Side-chain swaps in a nanobody against a peptidase C39 domain-containing protein

The target is a peptidase C39 domain-containing protein from the FCB group.

Target sequence: MVKKFAIKQPKPQAAVIGKPQERIVFGFSELRPYSYVNCHNDSSFFISFFERLKKLSSLDWNTVNTSARHSFGFEKMQADSLTAAAKQHVPVGMTSLMVFRASGDNHVFLGYRDNNVFQVIFIEYNFGDVYFHGKK

Starting nanobody, numbered sequentially like the target: QVQLVETGGGLVQAGGSLRLSCAASGNISSINVMGWFRQAPGKQRELVAAININGNTYYADSVKGRFTISRDNTKGSVYLQMNSLKPEDTAVYYCAASSRGFREEFEIYWGRGTQVTVSS

The predicted pose of the binder on its target:
């Protein structure tokens, strides 16, 4: 589709000098059928998640690495601290996962980075399905 | 609005067992996480165990292997089986529930608490 020319405006983030592979691409080939599959009648959850992915995919990894977790950043989570059910879905040999906020009601999605691709392993629907965030 | 009522506390000797029960009433169909906090005199309230609507559990390190949480989603009840009790488990135990989770920015409903005393 689309537009083949941008005569009046510079491209978004014009003259990006970093590696092209450093922009975030999301992959779902390793997504586990766990937690998000419990979402039966909550289309707003997925709309919010897709809007979050749209925003994140407009950024590069340098921006994400320097962002706060409440903005565009992530946290690291030890695989051993996941719930027993979620641990059964963790790829063999993986000891930690990265955690991004999925927009809306403080939902999260988890996975790992392979070059510029973030491979999504979990999309958490109910708080505590993958891990119990915070305390008190 | 949700109300929570704890039962099953009491005095027990070290090494013994107790089973706490908590019954929720009111709008219980929206509850996701239920759990147990405890507070010893002069200490901050701490999360002991939690269980979400799908049966996933959390335990504090100090109670892993000794305590077991379970729930009946139909009745809106949560239970804490406490085995191999130690004097340091002495505290007021509070049932808690949330439609989301046990985080500061979420609303948490609290029971009034039940005393557990473990004598040496």
């Amino acid at each position: 589709m689309v537009k083949k020319f941008a005569i009046k405006q510079p491209k978004p983030q014009a003259a990006v000098i970093g590696k092209p592979q450093e922009r975030i691409v999301f992959g779902f080939s390793e997504l586990r059928p766990y937690s998000y599959v419990n979402c039966h009648n909550d289309s707003s959850f997925f709309i919010s998640f897709f809007e979050r992915l749209k925003k994140l995919s407009s950024l590069d990894w340098n921006t994400v690495n320097t962002s706060a977790r409440h903005s565009f950043g992530f946290e690291k989570m030890q695989a051993d601290s996941l719930t027993a059910a979620a641990k059964q879905h963790v790829p063999v040999g993986m000891t930690s996962l990265m955690v991004f906020r999925a927009s809306g009601d403080n939902h999260v999605f988890l996975g790992y980075r392979d070059n510029n691709v973030f491979q999504v392993i979990f999309i958490e629907y109910n708080f505590g399905d993958v891990y119990f965030h915070g305390k008190k | 609005q949700v109300q929570l009522v704890e039962t099953g506390g009491g005095l027990v000797q070290a090494g013994g067992s107790l089973r706490l029960s908590c019954a929720a009433s009111g709008n219980i169909s929206s509850i996701n996480v239920m759990g147990w906090f405890r507070q010893a005199p002069g200490k901050q309230r701490e999360l002991v165990a939690a269980i979400n609507i799908n049966g996933n559990t959390y335990y504090a390190d100090s109670v892993k292997g000794r305590f077991t949480i379970s729930r009946d989603n139909t009745k809106g009840s949560v239970y804490l089986q406490m085995n191999s009790l130690k004097p340091e488990d002495t505290a007021v135990y509070y049932c808690a529930a949330s439609s989301r989770g046990f985080r500061e920015e979420f609303e948490i409903y609290w029971g009034r608490g039940t005393q557990v005393t473990v004598s040496s």

All structures and changes in binding described here are computed predictions, and none has been measured.

The binder's Asn32, in CDR1, hydrogen-bonds to the backbone of target Phe127. Is the N32T mutant predicted to outperform the starting design?

Result: No, it underperforms and is set aside. Thr32 makes no steady contact with the target, although binder Tyr58 now touches target Lys135. Threonine's short, branched side chain probably cannot reach far enough.

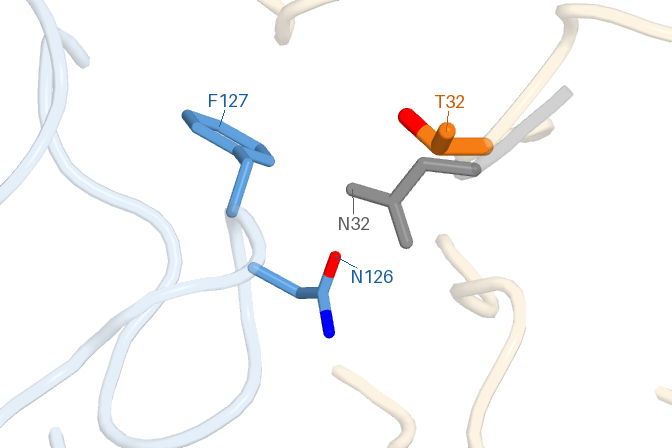
N32T beside target Asn126 and Phe127, with the old side chain gray, the new one orange and target residues blue. Only one of the repeated predictions is pictured each time, with dashes for its possible hydrogen bonds; some don't hold up in repeat predictions, and the text doesn't count them.

Would N32Q, replacing that same Asn32 and its bond to the target backbone, make a weaker binder?

Result: It is predicted to be stronger, and becomes the best design so far. Gln32 hydrogen-bonds to target Asn126 and rests against Phe127, probably helped by its extra methylene. Among other shifts, binder Asn52 gains a backbone bond to target Gly128, while binder Arg100 loses its salt bridge to Asp105.

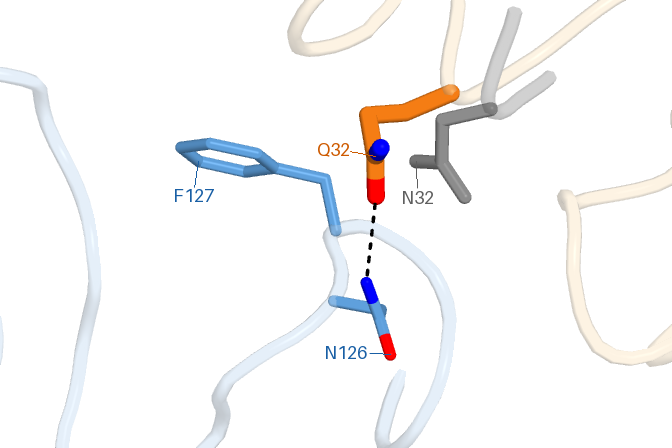
N32Q with target Asn126 and Phe127.

Binder Asn54, in CDR2, hydrogen-bonds to target Asn126 and Asp129. How should N54I rank against the best design so far?

Result: Far below it in predicted binding, so Asn54 stays. No reliable bound arrangement emerges. Isoleucine's side chain cannot hydrogen-bond, and would likely cover these polar target groups without satisfying them.

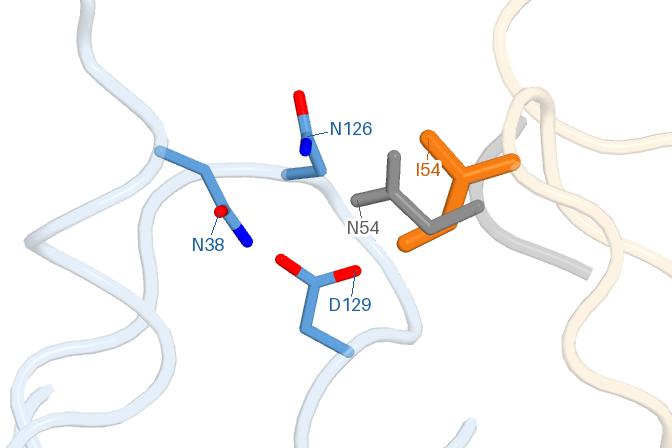
N54I with target Asn38, Asn126 and Asp129.

Binder Asn56, also in CDR2, hydrogen-bonds to target Asp129 and lies against Thr83 and Phe132. How does N56Q affect the bound state?

Result: The modelled bound state is greatly destabilised, and the swap is dropped. The nanobody cannot be placed with confidence. Glutamine retains the amide, so length is the likely problem: this site seems to need its polar group close to the binder's backbone.

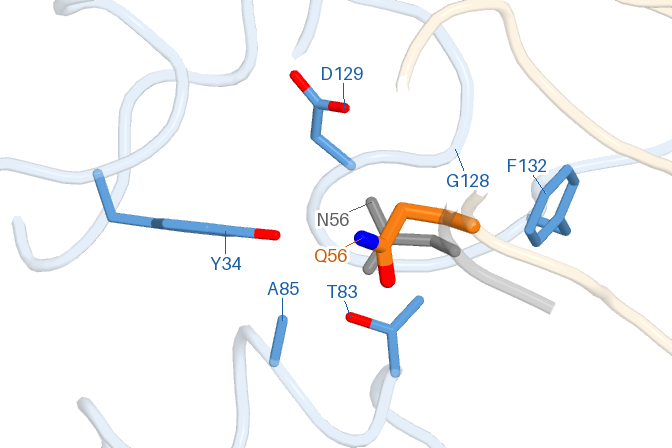
N56Q with target Tyr34, Thr83, Asp129 and Phe132.

Binder Ile53, in CDR2, presses against target Asn126. What is the consequence of I53S for binding?

Result: Predicted binding is greatly reduced, and Ile53 is retained. Ser53 has no lasting hold on the target. Binder Gln32 and Asn54 also lose their bonds to Asn126, and Asn56 leaves Thr83. Isoleucine's nonpolar bulk may hold the surrounding polar contacts in register.

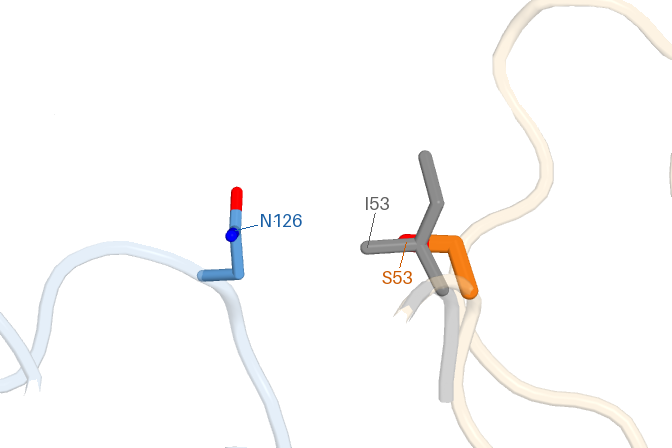
I53S with target Asn126.

Binder Tyr58, in CDR2, lies against target Phe132 and Lys135. Does Y58H outperform the best design so far?

Result: Yes, it is predicted to bind better, and it is carried forward. His58 keeps only the contact with Phe132. That target ring gains binder Leu47 and Phe102 as partners while losing Val33, Asn52 and Asn56. The smaller histidine ring may let Phe132 settle into a more favorable position.

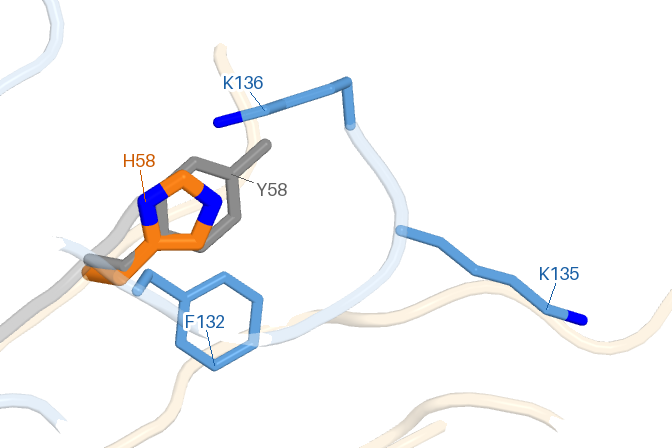
Y58H with target Phe132, Lys135 and Lys136.

Binder Val33, in CDR1, only grazes target Phe127. Does V33M weaken binding?

Result: No, binding is predicted to strengthen, and this mutant becomes the best design so far. Met33 reaches target Phe132. Its long, flexible, nonpolar side chain suits an aromatic face and probably fills space that valine left open.

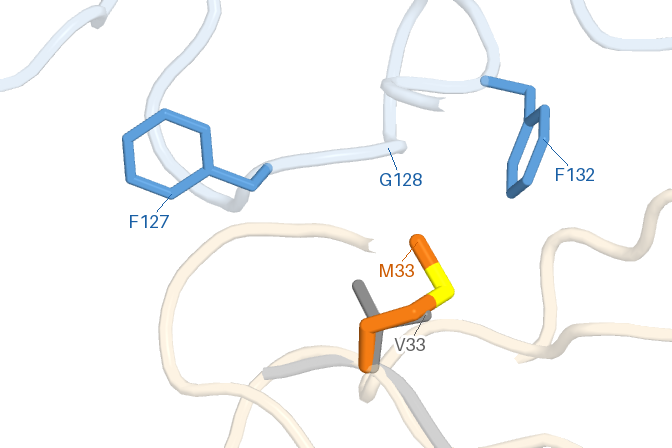
V33M with target Phe127, Gly128 and Phe132.

Binder His58 rests on target Phe132. Where should H58L rank against the best design so far?

Result: Below it in predicted binding, so His58 stays. Leu58 still touches Phe132, but binder Leu47 and Phe102 no longer do. A new salt bridge between binder Glu105 and target Arg69 does not make up the difference. A compact, flat ring may fit here better than a branched aliphatic group.

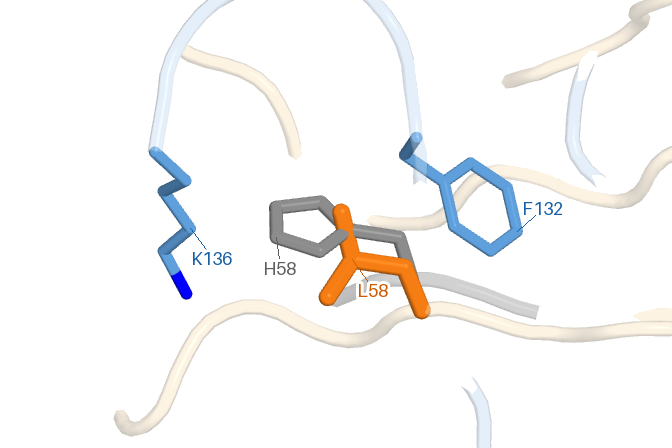
H58L with target Phe132 and Lys136.

Binder Phe106, in CDR3, sits against target Asn106. What does F106H do to the bound state?

Result: Its predicted stability is essentially unaltered, and the swap is not adopted. His106 makes no consistent target contact, and binder Met33 comes off Phe132, while binder Arg103 gains a backbone-to-backbone hydrogen bond with target His133. The changes may offset each other, or Phe106 may contribute little.

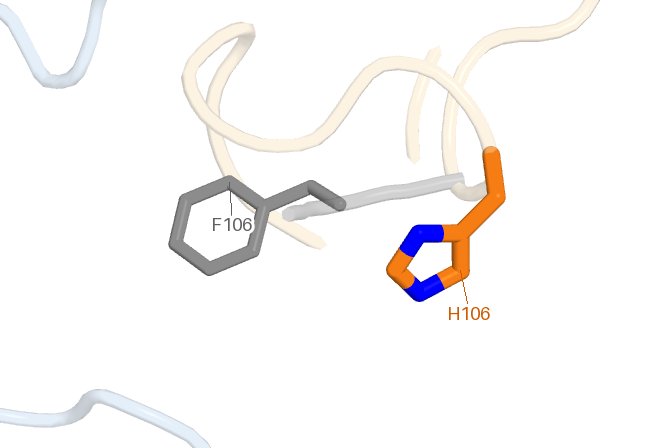
F106H, with the old binder laid onto the new pose and no target residue near enough to draw.

Binder Asn56 now hydrogen-bonds to target Tyr34 and Asp129 and touches Thr83. How would you summarise the effect of N56Y on binding?

Result: Predicted binding is sharply reduced, and the mutant is discarded. Tyr56 leans on target Tyr34, Ala85 and Asp129 without asparagine's hydrogen bonds, and binder Asn52 loses its bond to the Gly128 backbone. As with glutamine, a larger side chain seems unable to reproduce the close polar fit.

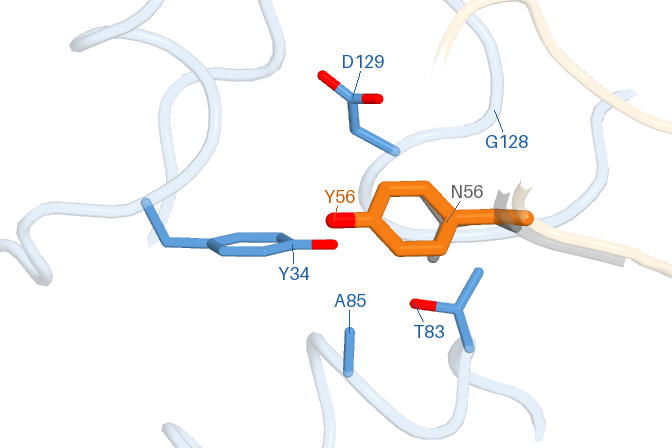
N56Y with target Tyr34, Thr83, Ala85 and Asp129.

Binder Arg103, in CDR3, lies along target His133 and Gly134. Does R103N outperform the best design so far?

Result: No, they are predicted to perform alike, and Arg103 stays. Asn103 touches Gly134 and hydrogen-bonds to the target backbone at Gly134 and Lys135. Such bonds may only replace ones otherwise made with water, and arginine's charge appears dispensable here.

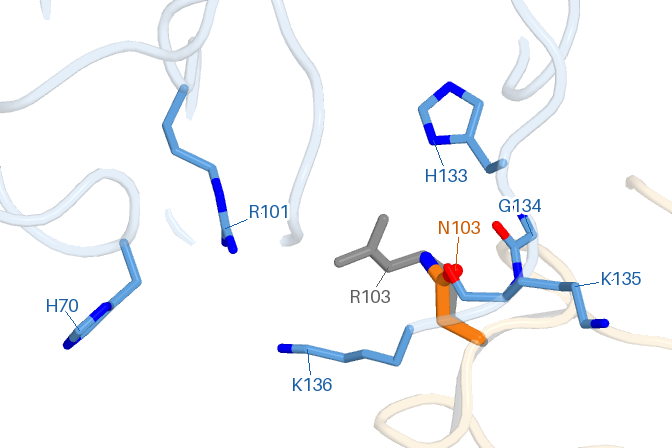
R103N with target His133, Gly134, Lys135 and Lys136.

Binder Asn52, in CDR2, nestles against target Gly128 and hydrogen-bonds to Asp129 and the backbone of Phe127 and Gly128. Does N52R make a weaker binder?

Result: Yes, far weaker by prediction, and it is dropped. No trustworthy pose is found. Arginine could in principle pair with Asp129, but it is probably too large for a spot so close to the target backbone.

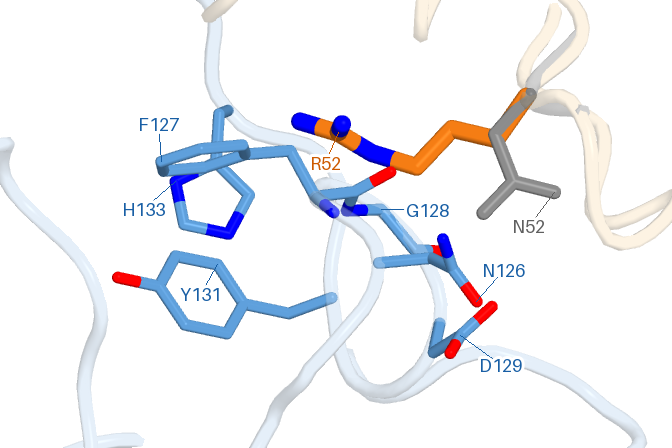
N52R laid onto the earlier design's pose, with target Phe127, Gly128 and Asp129.

Binder Ile53 still abuts target Asn126. How should I53Q rank against the best design so far?

Result: Below it in predicted binding, so it is not kept. Gln53 only brushes Asn126, although binder Gln32 gains a bond to the Phe127 backbone. Together with serine's larger loss, this suggests that bulk helps here and that nonpolar bulk works best.

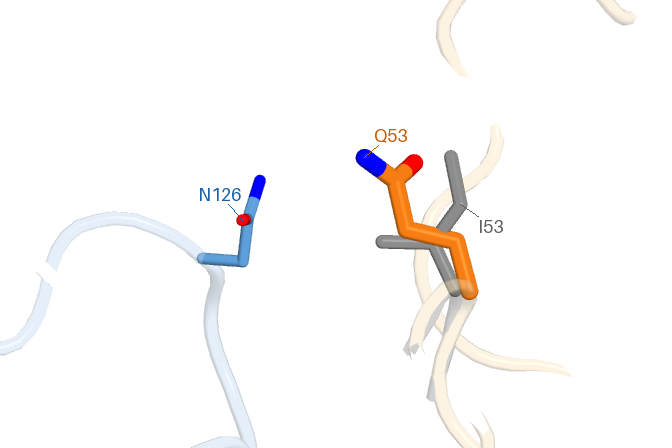
I53Q with target Asn126.

Binder Asn52 retains its hydrogen bonds to the target's Phe127 to Asp129 stretch. How does N52D affect the bound state?

Result: The bound state is predicted to be severely destabilised, and Asn52 stays. The modelling yields no dependable complex. Aspartate matches asparagine in size, but loses the hydrogen-bond donor and would put a negative charge beside Asp129. With the arginine mutant, this suggests that both small size and a neutral amide matter.

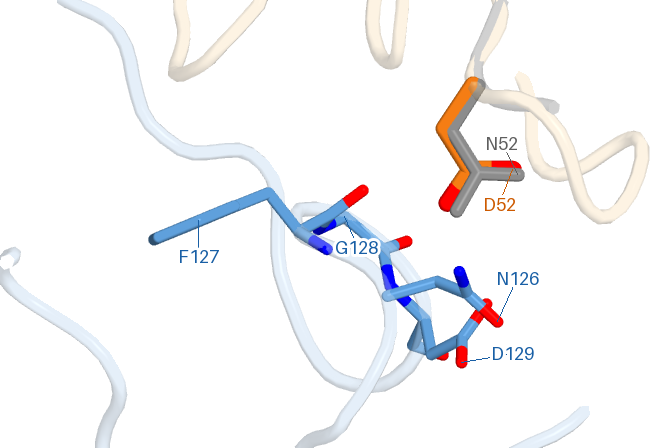
N52D laid onto the earlier design's pose, with target Phe127, Gly128 and Asp129.

Binder His58 remains in contact with target Phe132. What is the consequence of H58I for binding?

Result: Predicted binding is reduced, and His58 is retained. Ile58 touches Phe132 and also target Lys136, so the contacts alone do not explain the loss. As with leucine, a branched aliphatic group may be a poor substitute for the small ring.

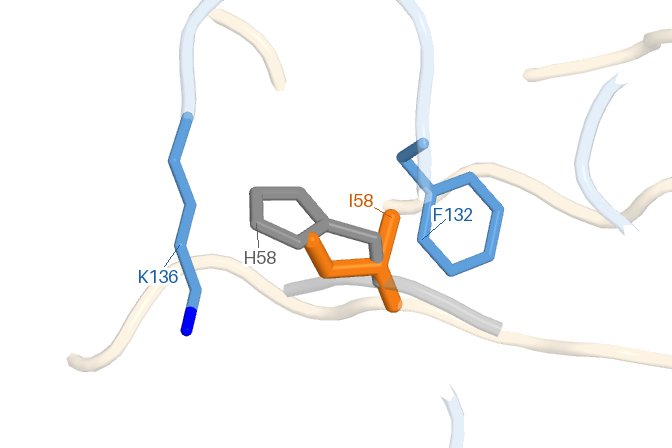
H58I with target Phe132 and Lys136.

The best design overall carries N32Q+V33M+Y58H. It is predicted to bind far better than the starting design, with a confidently modelled interface.

Final sequence: QVQLVETGGGLVQAGGSLRLSCAASGNISSIQMMGWFRQAPGKQRELVAAININGNTHYADSVKGRFTISRDNTKGSVYLQMNSLKPEDTAVYYCAASSRGFREEFEIYWGRGTQVTVSS

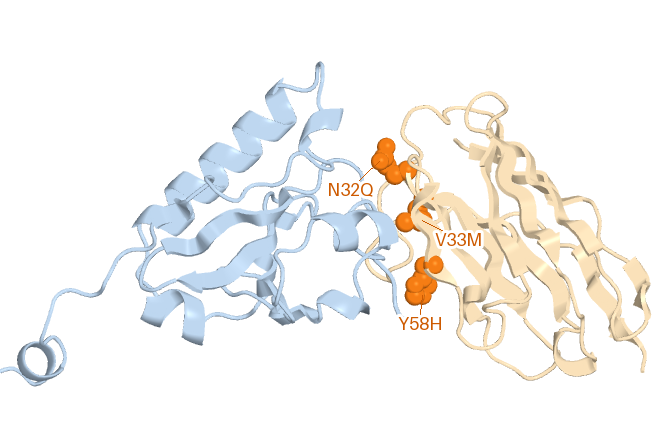
The final complex, with the target pale blue, the binder pale orange and side chains that differ from the start as orange spheres.

The predictions favor a binder that meets the target's Asn126 to Asp129 stretch with precisely sized amides. Binder Asn52, Asn54 and Asn56 all hydrogen-bond to Asp129, and every swap tried at these positions brings a large predicted loss. Target Asn126 is best served by binder Gln32, which has the reach to bond with it, and by the nonpolar bulk of Ile53.

The other anchor is target Phe132, surrounded by binder Met33, Leu47, Ala50, His58 and Phe102. Here the predictions favor a long nonpolar side chain at 33 and a compact ring at 58. Binder positions 103 and 106 look more tolerant, though each was tested with only one swap.

The choices to avoid, by these predictions, are charge at binder position 52, a hydrophobic replacement at 54, a larger side chain at 56, a polar one at 53, threonine at 32 and branched aliphatic residues at 58.